User: The target is 50S ribosomal protein L7 from Alicyclobacillaceae, and the site spans several helices with neighboring strands and loops. The binder is an antibody Fv.

Target sequence: MSEQKIANLLGLAKRAGGLITGNDACMQAIRSGSGKALLAIVAQDTGDNAMKKYHDKCNSFGVPLIKLFDKERLGRAVGKEHGAIVVITDKGFANRILQLSNEVDGSEAD

Starting design: VH: EVQLQQFGAELVKPGASVKISCKASGYFSIYADMDWVKQSHGKSLEWIGDIYAKPGITVYNQKFKGKATLTVDKSSSTAYMELRSLTSEDTAIYYCARRRLLLKRHWGQGTSVTVSS VL: DIVMTQSPSSLSVSAGEKVTMSCKSSQSSLEQNELLNLLAWYQQKPGQPPKLLISGTSTRASGVPDRFTGSGSGTDFTLTISSVQAEDLAVYYCQNLWWSHPTFGAGTKLELK

Predicted starting complex, target first:
Amino acid sequence: MSEQKIANLLGLAKRAGGLITGNDACMQAIRSGSGKALLAIVAQDTGDNAMKKYHDKCNSFGVPLIKLFDKERLGRAVGKEHGAIVVITDKGFANRILQLSNEVDGSEAD
Amino acid sequence: EVQLQQFGAELVKPGASVKISCKASGYFSIYADMDWVKQSHGKSLEWIGDIYAKPGITVYNQKFKGKATLTVDKSSSTAYMELRSLTSEDTAIYYCARRRLLLKRHWGQGTSVTVSS
Amino acid sequence: DIVMTQSPSSLSVSAGEKVTMSCKSSQSSLEQNELLNLLAWYQQKPGQPPKLLISGTSTRASGVPDRFTGSGSGTDFTLTISSVQAEDLAVYYCQNLWWSHPTFGAGTKLELK
Repeated sequence: MSEQKIANLLGLAKRAGGLITGNDACMQAIRSGSGKALLAIVAQDTGDNAMKKYHDKCNSFGVPLIKLFDKERLGRAVGKEHGAIVVITDKGFANRILQLSNEVDGSEAD
Repeated sequence: EVQLQQFGAELVKPGASVKISCKASGYFSIYADMDWVKQSHGKSLEWIGDIYAKPGITVYNQKFKGKATLTVDKSSSTAYMELRSLTSEDTAIYYCARRRLLLKRHWGQGTSVTVSS
Repeated sequence: DIVMTQSPSSLSVSAGEKVTMSCKSSQSSLEQNELLNLLAWYQQKPGQPPKLLISGTSTRASGVPDRFTGSGSGTDFTLTISSVQAEDLAVYYCQNLWWSHPTFGAGTKLELK
């Protein structure tokens, strides 16, 4: 339930201009150190090399990272066939997503 | 539900290594992180590191780099932590904890490691 | 690293009393103010692993009694037990979830008189 709410919120964030999609754009936002990259969401079935890259860069640049959805579901949430990573740049949306993530973590659902 | 099984005690000599297991029963998601936490007797909890099973990505607390090595055997749903070059400072209870997103919701019962000459 | 400072280190109270314990983070309030507080409280009874009590500063985990209340903002956080019961004897730890390197406070030990 909370996962579907997170997916819906990603769609709204995309429409509002508070979300970056695409590998190169997301990586640039993370590396910039400008503070624009507030939260990264990486698809759970991302290829091994890409997953290591996202983990390393988020850790190096202090960007919180959560792993959620598969590439198909993450892509659909933001109007694409698939997507490996999105970056939230709006703190209102980032805060709401993190709040819903606490509900997912606090539930018995896997 | 997920249950994490750890075995209760290891008595080891200084300079040796020990490998601690943490077996998940029920559904084990390859998309969940496994955290390892140290607790010395009467002291606080220290995060050692975590491992994300696909593709075996590890992140370590700098204090434990070179001391701890985290691995996962996906076929047996078992996470491992190896501690090397043991000293009396390594005497502690070591917990595994499953983290889906941010929170350590499921904890093993802990493995007590005692380093004694 | 973020340092989590808990106070007091121990409390000795009678059953039925209200207790309050504090957790302060060392990071700037700017980071706390920009994102939802990523603070958790754990309860650890003797001989047991830690148990998640409070997430997101104030959200009780499933099965946690109403007498447990978390609050706070910025760098200052509080756990309150409105009427202490014998089963509440434990050490309480706060944990930050900021960055990739979570840290725990040193704990507050709750004892009955």

How do they meet?

Advisor: Heavy CDR-H2 lies against target Gln44 through His55, heavy CDR-H3 against target Ile66 and the helix around Asp105, and light CDR-L1 near target Asn95 and Leu98. Numbering is sequential along each chain, not an antibody scheme. All structures and effects here are predictions from a model, untested by experiment.

User: What happens with heavy Tyr31His and light Leu38Val?

Advisor: The pair is predicted to be harmless, with no gain. The smaller side chains still touch target Gln44 and Leu98, respectively. Neutral variants are not carried forward, so the starting design remains the current lead.

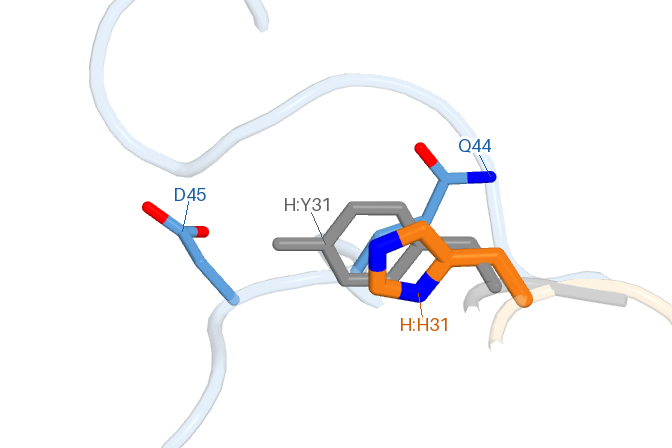
Heavy Tyr31His near target Gln44 and Asp45, with the old side chain gray, the new one orange and target residues blue. These views use one predicted model apiece and draw its polar contacts as dashes; the text goes by what most predictions agree on, which may be fewer bonds.

User: And heavy Arg100Tyr with heavy Arg105Leu?

Advisor: Predicted binding is about the same. The tyrosine gives up a salt bridge to target Glu3 but hydrogen-bonds to the target Asp105 backbone. The leucine makes no steady contact, whereas arginine touches target Asp105 and Gly106.

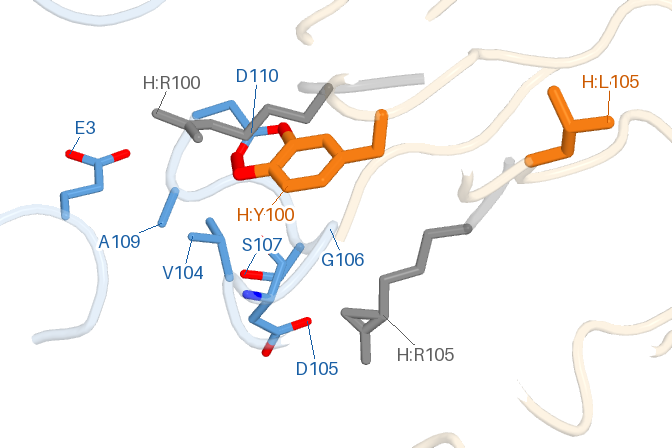
Heavy Arg100Tyr and Arg105Leu near target Glu3, Val104 and Asp105.

User: What about heavy Leu101Phe and Leu103Thr?

Advisor: The calculation is indifferent. Phenylalanine keeps hydrophobic contact with target Leu68 and Val104 and adds Ile66, perhaps offsetting the backbone hydrogen bonds to target Asp105 that both positions lose.

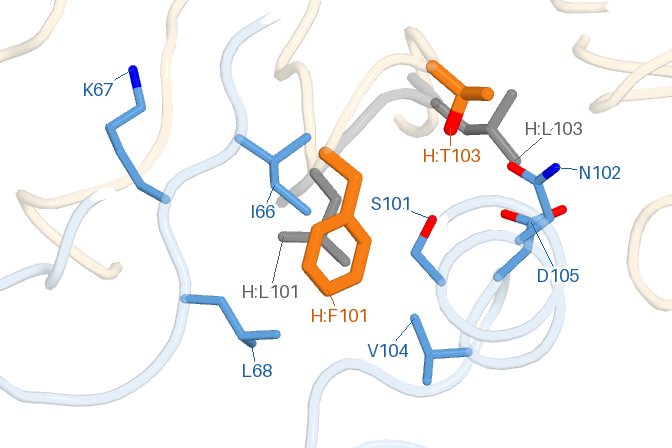
Heavy Leu101Phe and Leu103Thr near target Ile66, Leu68 and Asp105.

User: Heavy Lys54Ser alone?

Advisor: It is predicted to be harmless. Serine loses lysine's salt bridge to target Asp48 and hydrogen bond to the target Thr46 backbone, suggesting that neither is essential.

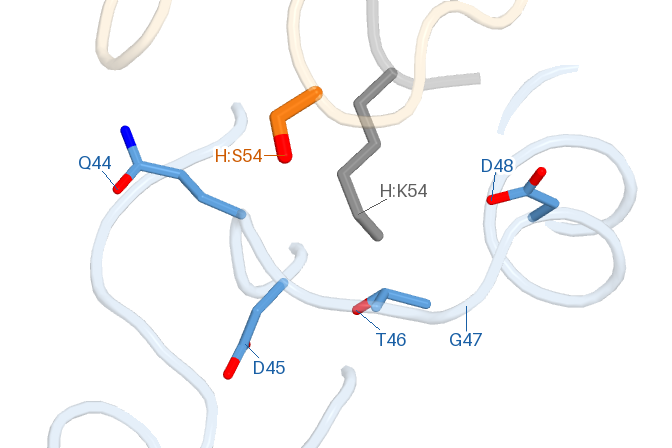
Heavy Lys54Ser near target Thr46 and Asp48.

User: How does light Leu36Val fare?

Advisor: Predicted stability hardly changes. The hydrogen bond to target Asn95 comes from the binder's backbone and survives the shorter side chain.

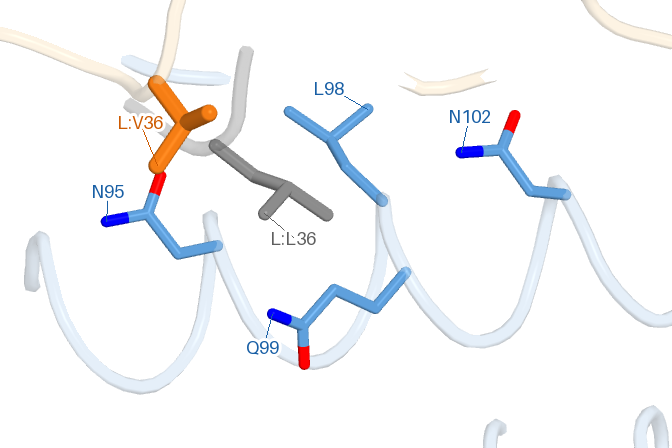
Light Leu36Val near target Asn95 and Leu98.

User: And heavy Leu103Ile with light Leu36Ile?

Advisor: This variant is neither favored nor disfavored by the calculation. Heavy Ile103 preserves leucine's contacts with target Asp105, while light Ile36 rests against target Asn95 without the hydrogen bond.

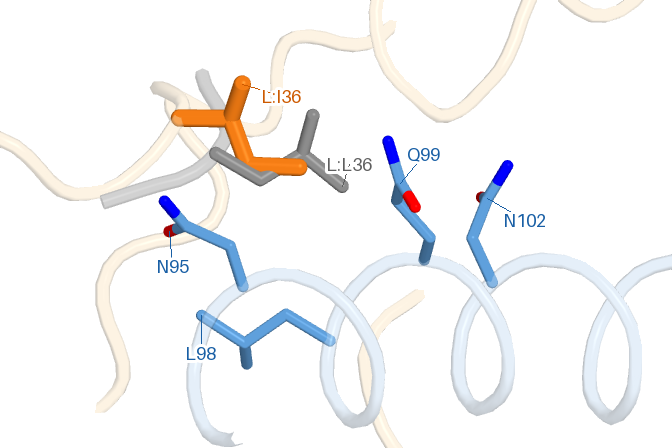
Light Leu36Ile near target Asn95 and Leu98.

User: What do heavy Arg98Tyr and Leu101Arg do?

Advisor: They are predicted to be roughly neutral. The tyrosine loses a salt bridge to target Asp110, and the new arginine retains target Ser101 but leaves Leu68, Val104 and Asp105. The contacts do not explain this tolerance.

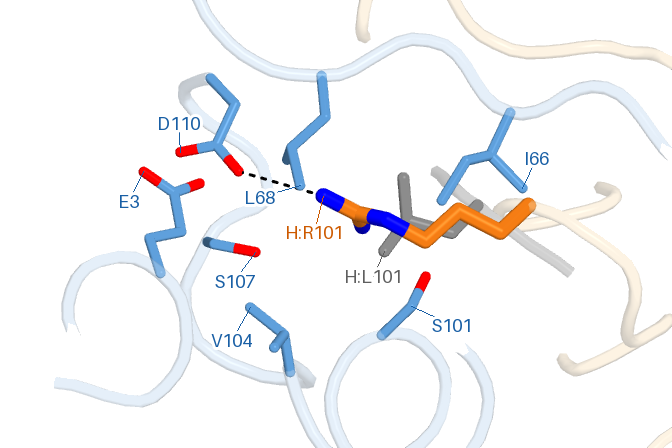
Heavy Leu101Arg near target Leu68, Ser101 and Val104.

User: Heavy Tyr31Arg with heavy Ile57Leu?

Advisor: The variant is predicted to bind about as well as the current lead. Arginine still meets target Gln44, and leucine, an isomer of isoleucine, covers the same target Met51, Lys52 and His55.

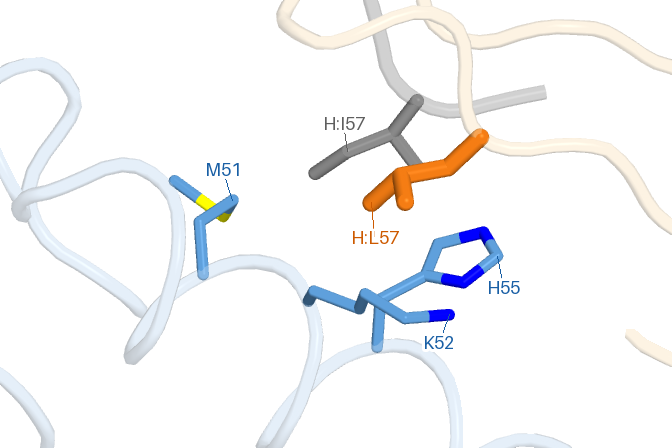
Heavy Ile57Leu near target Met51, Lys52 and His55.

User: What about light Glu34Asn and Leu38Asn?

Advisor: The calculation shows no real preference. Light position 34 loses its backbone hydrogen bond to target Asn95, and polar light Asn38 only grazes target Leu98. New contacts elsewhere, including a salt bridge from heavy Arg100 to target Asp110, may compensate.

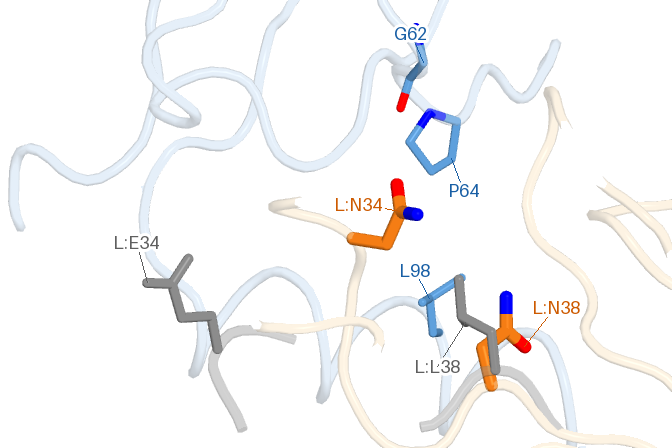
Light Glu34Asn and Leu38Asn near target Pro64 and Leu98, with the old binder overlaid on the new pose.

User: And heavy Leu103Val with light Leu35Val?

Advisor: Together they are predicted to be harmless. Heavy Val103 lets go of target Asp105, while light Val35 keeps target Leu38 and adds Lys91 and Asn95, possibly an even trade.

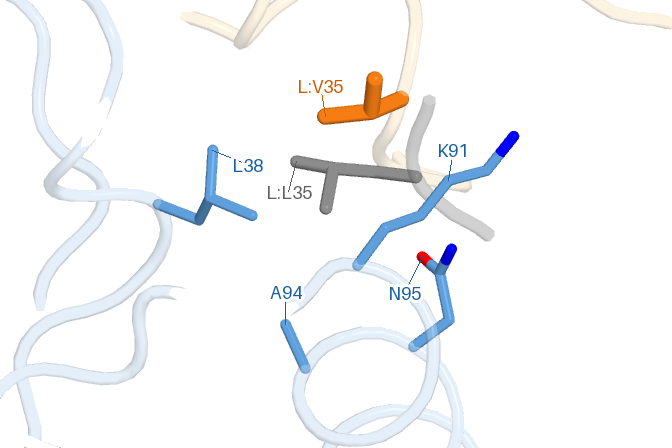
Light Leu35Val near target Leu38, Lys91 and Asn95.

User: How do heavy Lys54Arg and Leu103Tyr fare?

Advisor: They are predicted to stabilize the complex, and this variant becomes the current lead. Arginine drops the salt bridge to target Asp48, but touches Asp45 and hydrogen-bonds to the backbone of Gln44 as well as Thr46. Its guanidinium group offers several donors, which may suit this loop. Tyrosine exchanges target Asp105 for Asn102. Neither mutation can be credited alone.

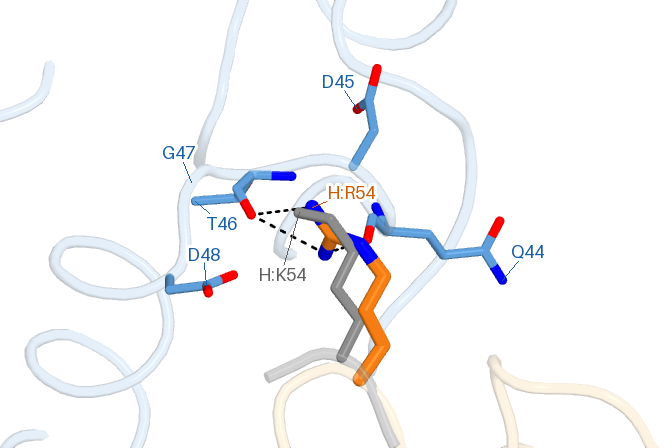
Heavy Lys54Arg near target Gln44, Asp45 and Thr46.

User: What about heavy Leu101Asn with light Leu38Asp?

Advisor: This pair is predicted to destabilize the complex severely and is dropped. No reliable arrangement emerges, so the new contacts are unknown. In the current lead, heavy Leu101 meets target Ser101, Val104 and Asp105, and light Leu38 meets target Pro64 and Leu98.

Asparagine may lack the nonpolar bulk that leucine, phenylalanine and even arginine's stem supply at heavy 101. Alternatively, light 38 may accept neutral valine or asparagine but not a negative charge beside hydrophobic residues. Either or both could be responsible.

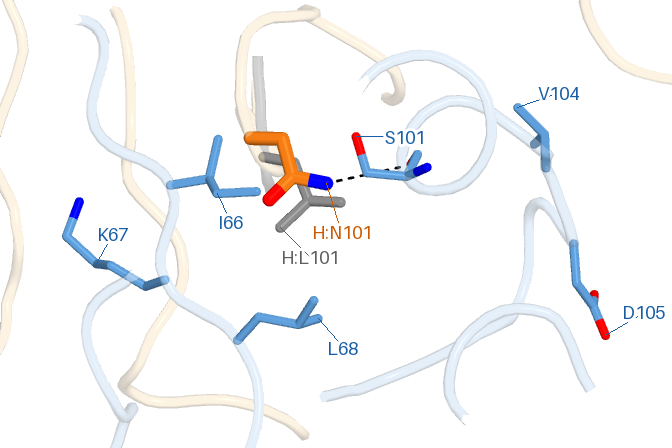
Heavy Leu101Asn near target Ser101, Val104 and Asp105.

User: Light Leu36Lys alone?

Advisor: Predicted binding stays level. Leucine touches target Ala94 and Leu98 in this lead, while lysine only brushes Asn95. A new salt bridge from light Glu34 to target Lys91 may balance that loss.

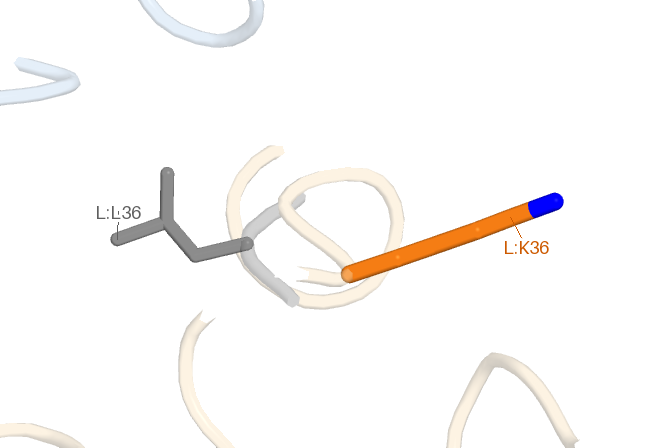
Light Leu36Lys, with the old binder overlaid on the new pose.

User: And heavy Arg54Trp with heavy His106Arg?

Advisor: They are predicted to be neither helpful nor harmful. Tryptophan loses the hydrogen bonds to target Gln44 and Thr46, and heavy 106 loses a faint contact with target Glu108. Heavy Tyr52 regains a hydrogen bond to target Gln44, which may help make heavy Arg54 replaceable.

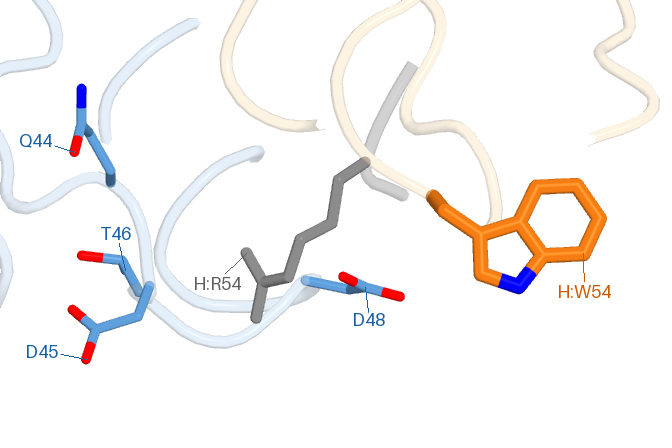
Heavy Arg54Trp near target Gln44 and Thr46.

User: Heavy Arg98Tyr and Arg100Gln?

Advisor: The calculation rates this about equal to the current lead. Both arginines' salt bridges to target Glu108 disappear, as does that from heavy 100 to target Glu3, so these charge pairs seem to contribute little.

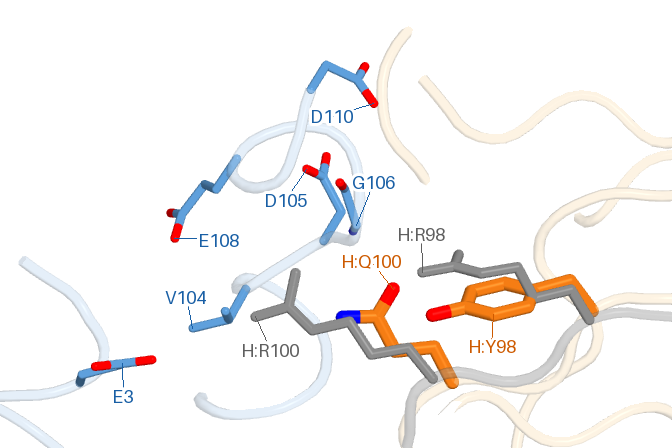
Heavy Arg98Tyr and Arg100Gln near target Glu3, Asp105 and Glu108.

User: What do heavy Phe28Thr and Pro55Leu do?

Advisor: The pair is favored by the calculation, and both join the current lead. Leucine keeps proline's contact with target Asp48 and also reaches Met51, a plausible hydrophobic gain. Heavy 28 has no steady target contact before or after, though an indirect contribution remains possible.

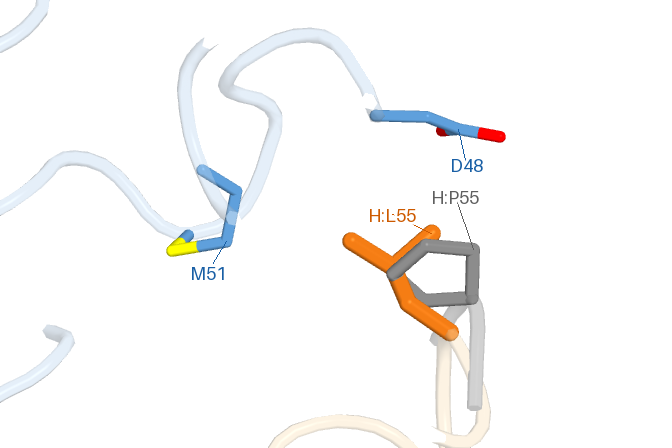
Heavy Pro55Leu near target Asp48 and Met51.

User: How does heavy Ile57Val fare?

Advisor: This variant is predicted to bind better and becomes the current lead. Valine keeps target Lys52 but releases Met51. Hydrogen bonds appear from heavy Asp50 to target His55, from the heavy Thr58 backbone to target Lys52, and from the light Ser100 backbone to target Asn59. One carbon fewer may let the loop settle beside the helix, which would fit the neutral result of the earlier variant carrying same-sized leucine.

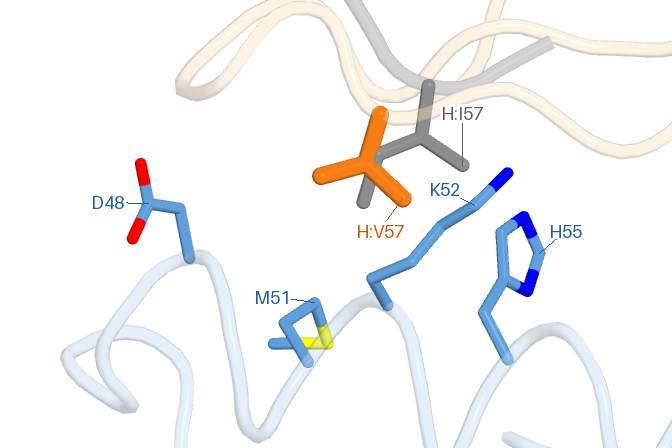
Heavy Ile57Val near target Met51, Lys52 and His55.

User: Which design is best overall?

Advisor: The one carrying heavy Phe28Thr, Lys54Arg, Pro55Leu, Ile57Val and Leu103Tyr, with the light chain unchanged. It is predicted to bind far better than the start, and its interface is modelled with confidence.

Final design: VH: EVQLQQFGAELVKPGASVKISCKASGYTSIYADMDWVKQSHGKSLEWIGDIYARLGVTVYNQKFKGKATLTVDKSSSTAYMELRSLTSEDTAIYYCARRRLLYKRHWGQGTSVTVSS VL: DIVMTQSPSSLSVSAGEKVTMSCKSSQSSLEQNELLNLLAWYQQKPGQPPKLLISGTSTRASGVPDRFTGSGSGTDFTLTISSVQAEDLAVYYCQNLWWSHPTFGAGTKLELK

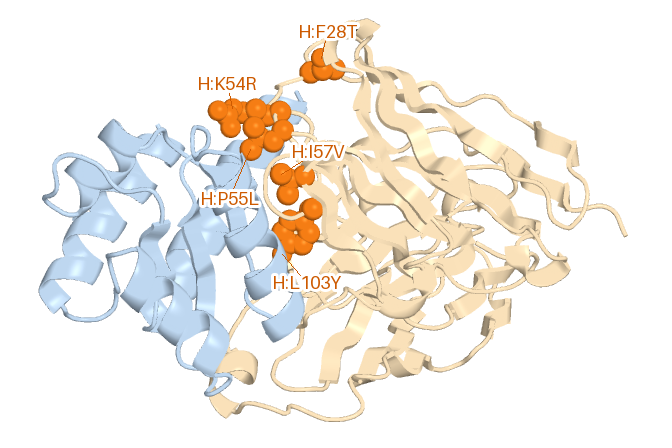
The final complex, with the target pale blue, the binder pale orange and side chains that differ from the start as orange spheres.

User: What does this target want from a binder?

Advisor: The predictions favor a closely fitted heavy CDR-H2, which every improving variant alters. That means leucine at heavy 55 against target Met51, compact valine at heavy 57 beside target Lys52, and hydrogen-bond donors at heavy 52 and 54 facing the target Gln44 loop, although 54 tolerates alternatives. Heavy Asp33 pairs with target Lys67, but no variant probes its importance.

Elsewhere, the favored design sets heavy Leu101 and Leu102 against target Ile66, heavy Tyr103 against target Asn102, and light Leu38 against target Pro64 and Leu98. Salt bridges from heavy 98 and 100 appear dispensable. What the predictions argue against is combining a short polar side chain at heavy 101 with an acidic one at light 38.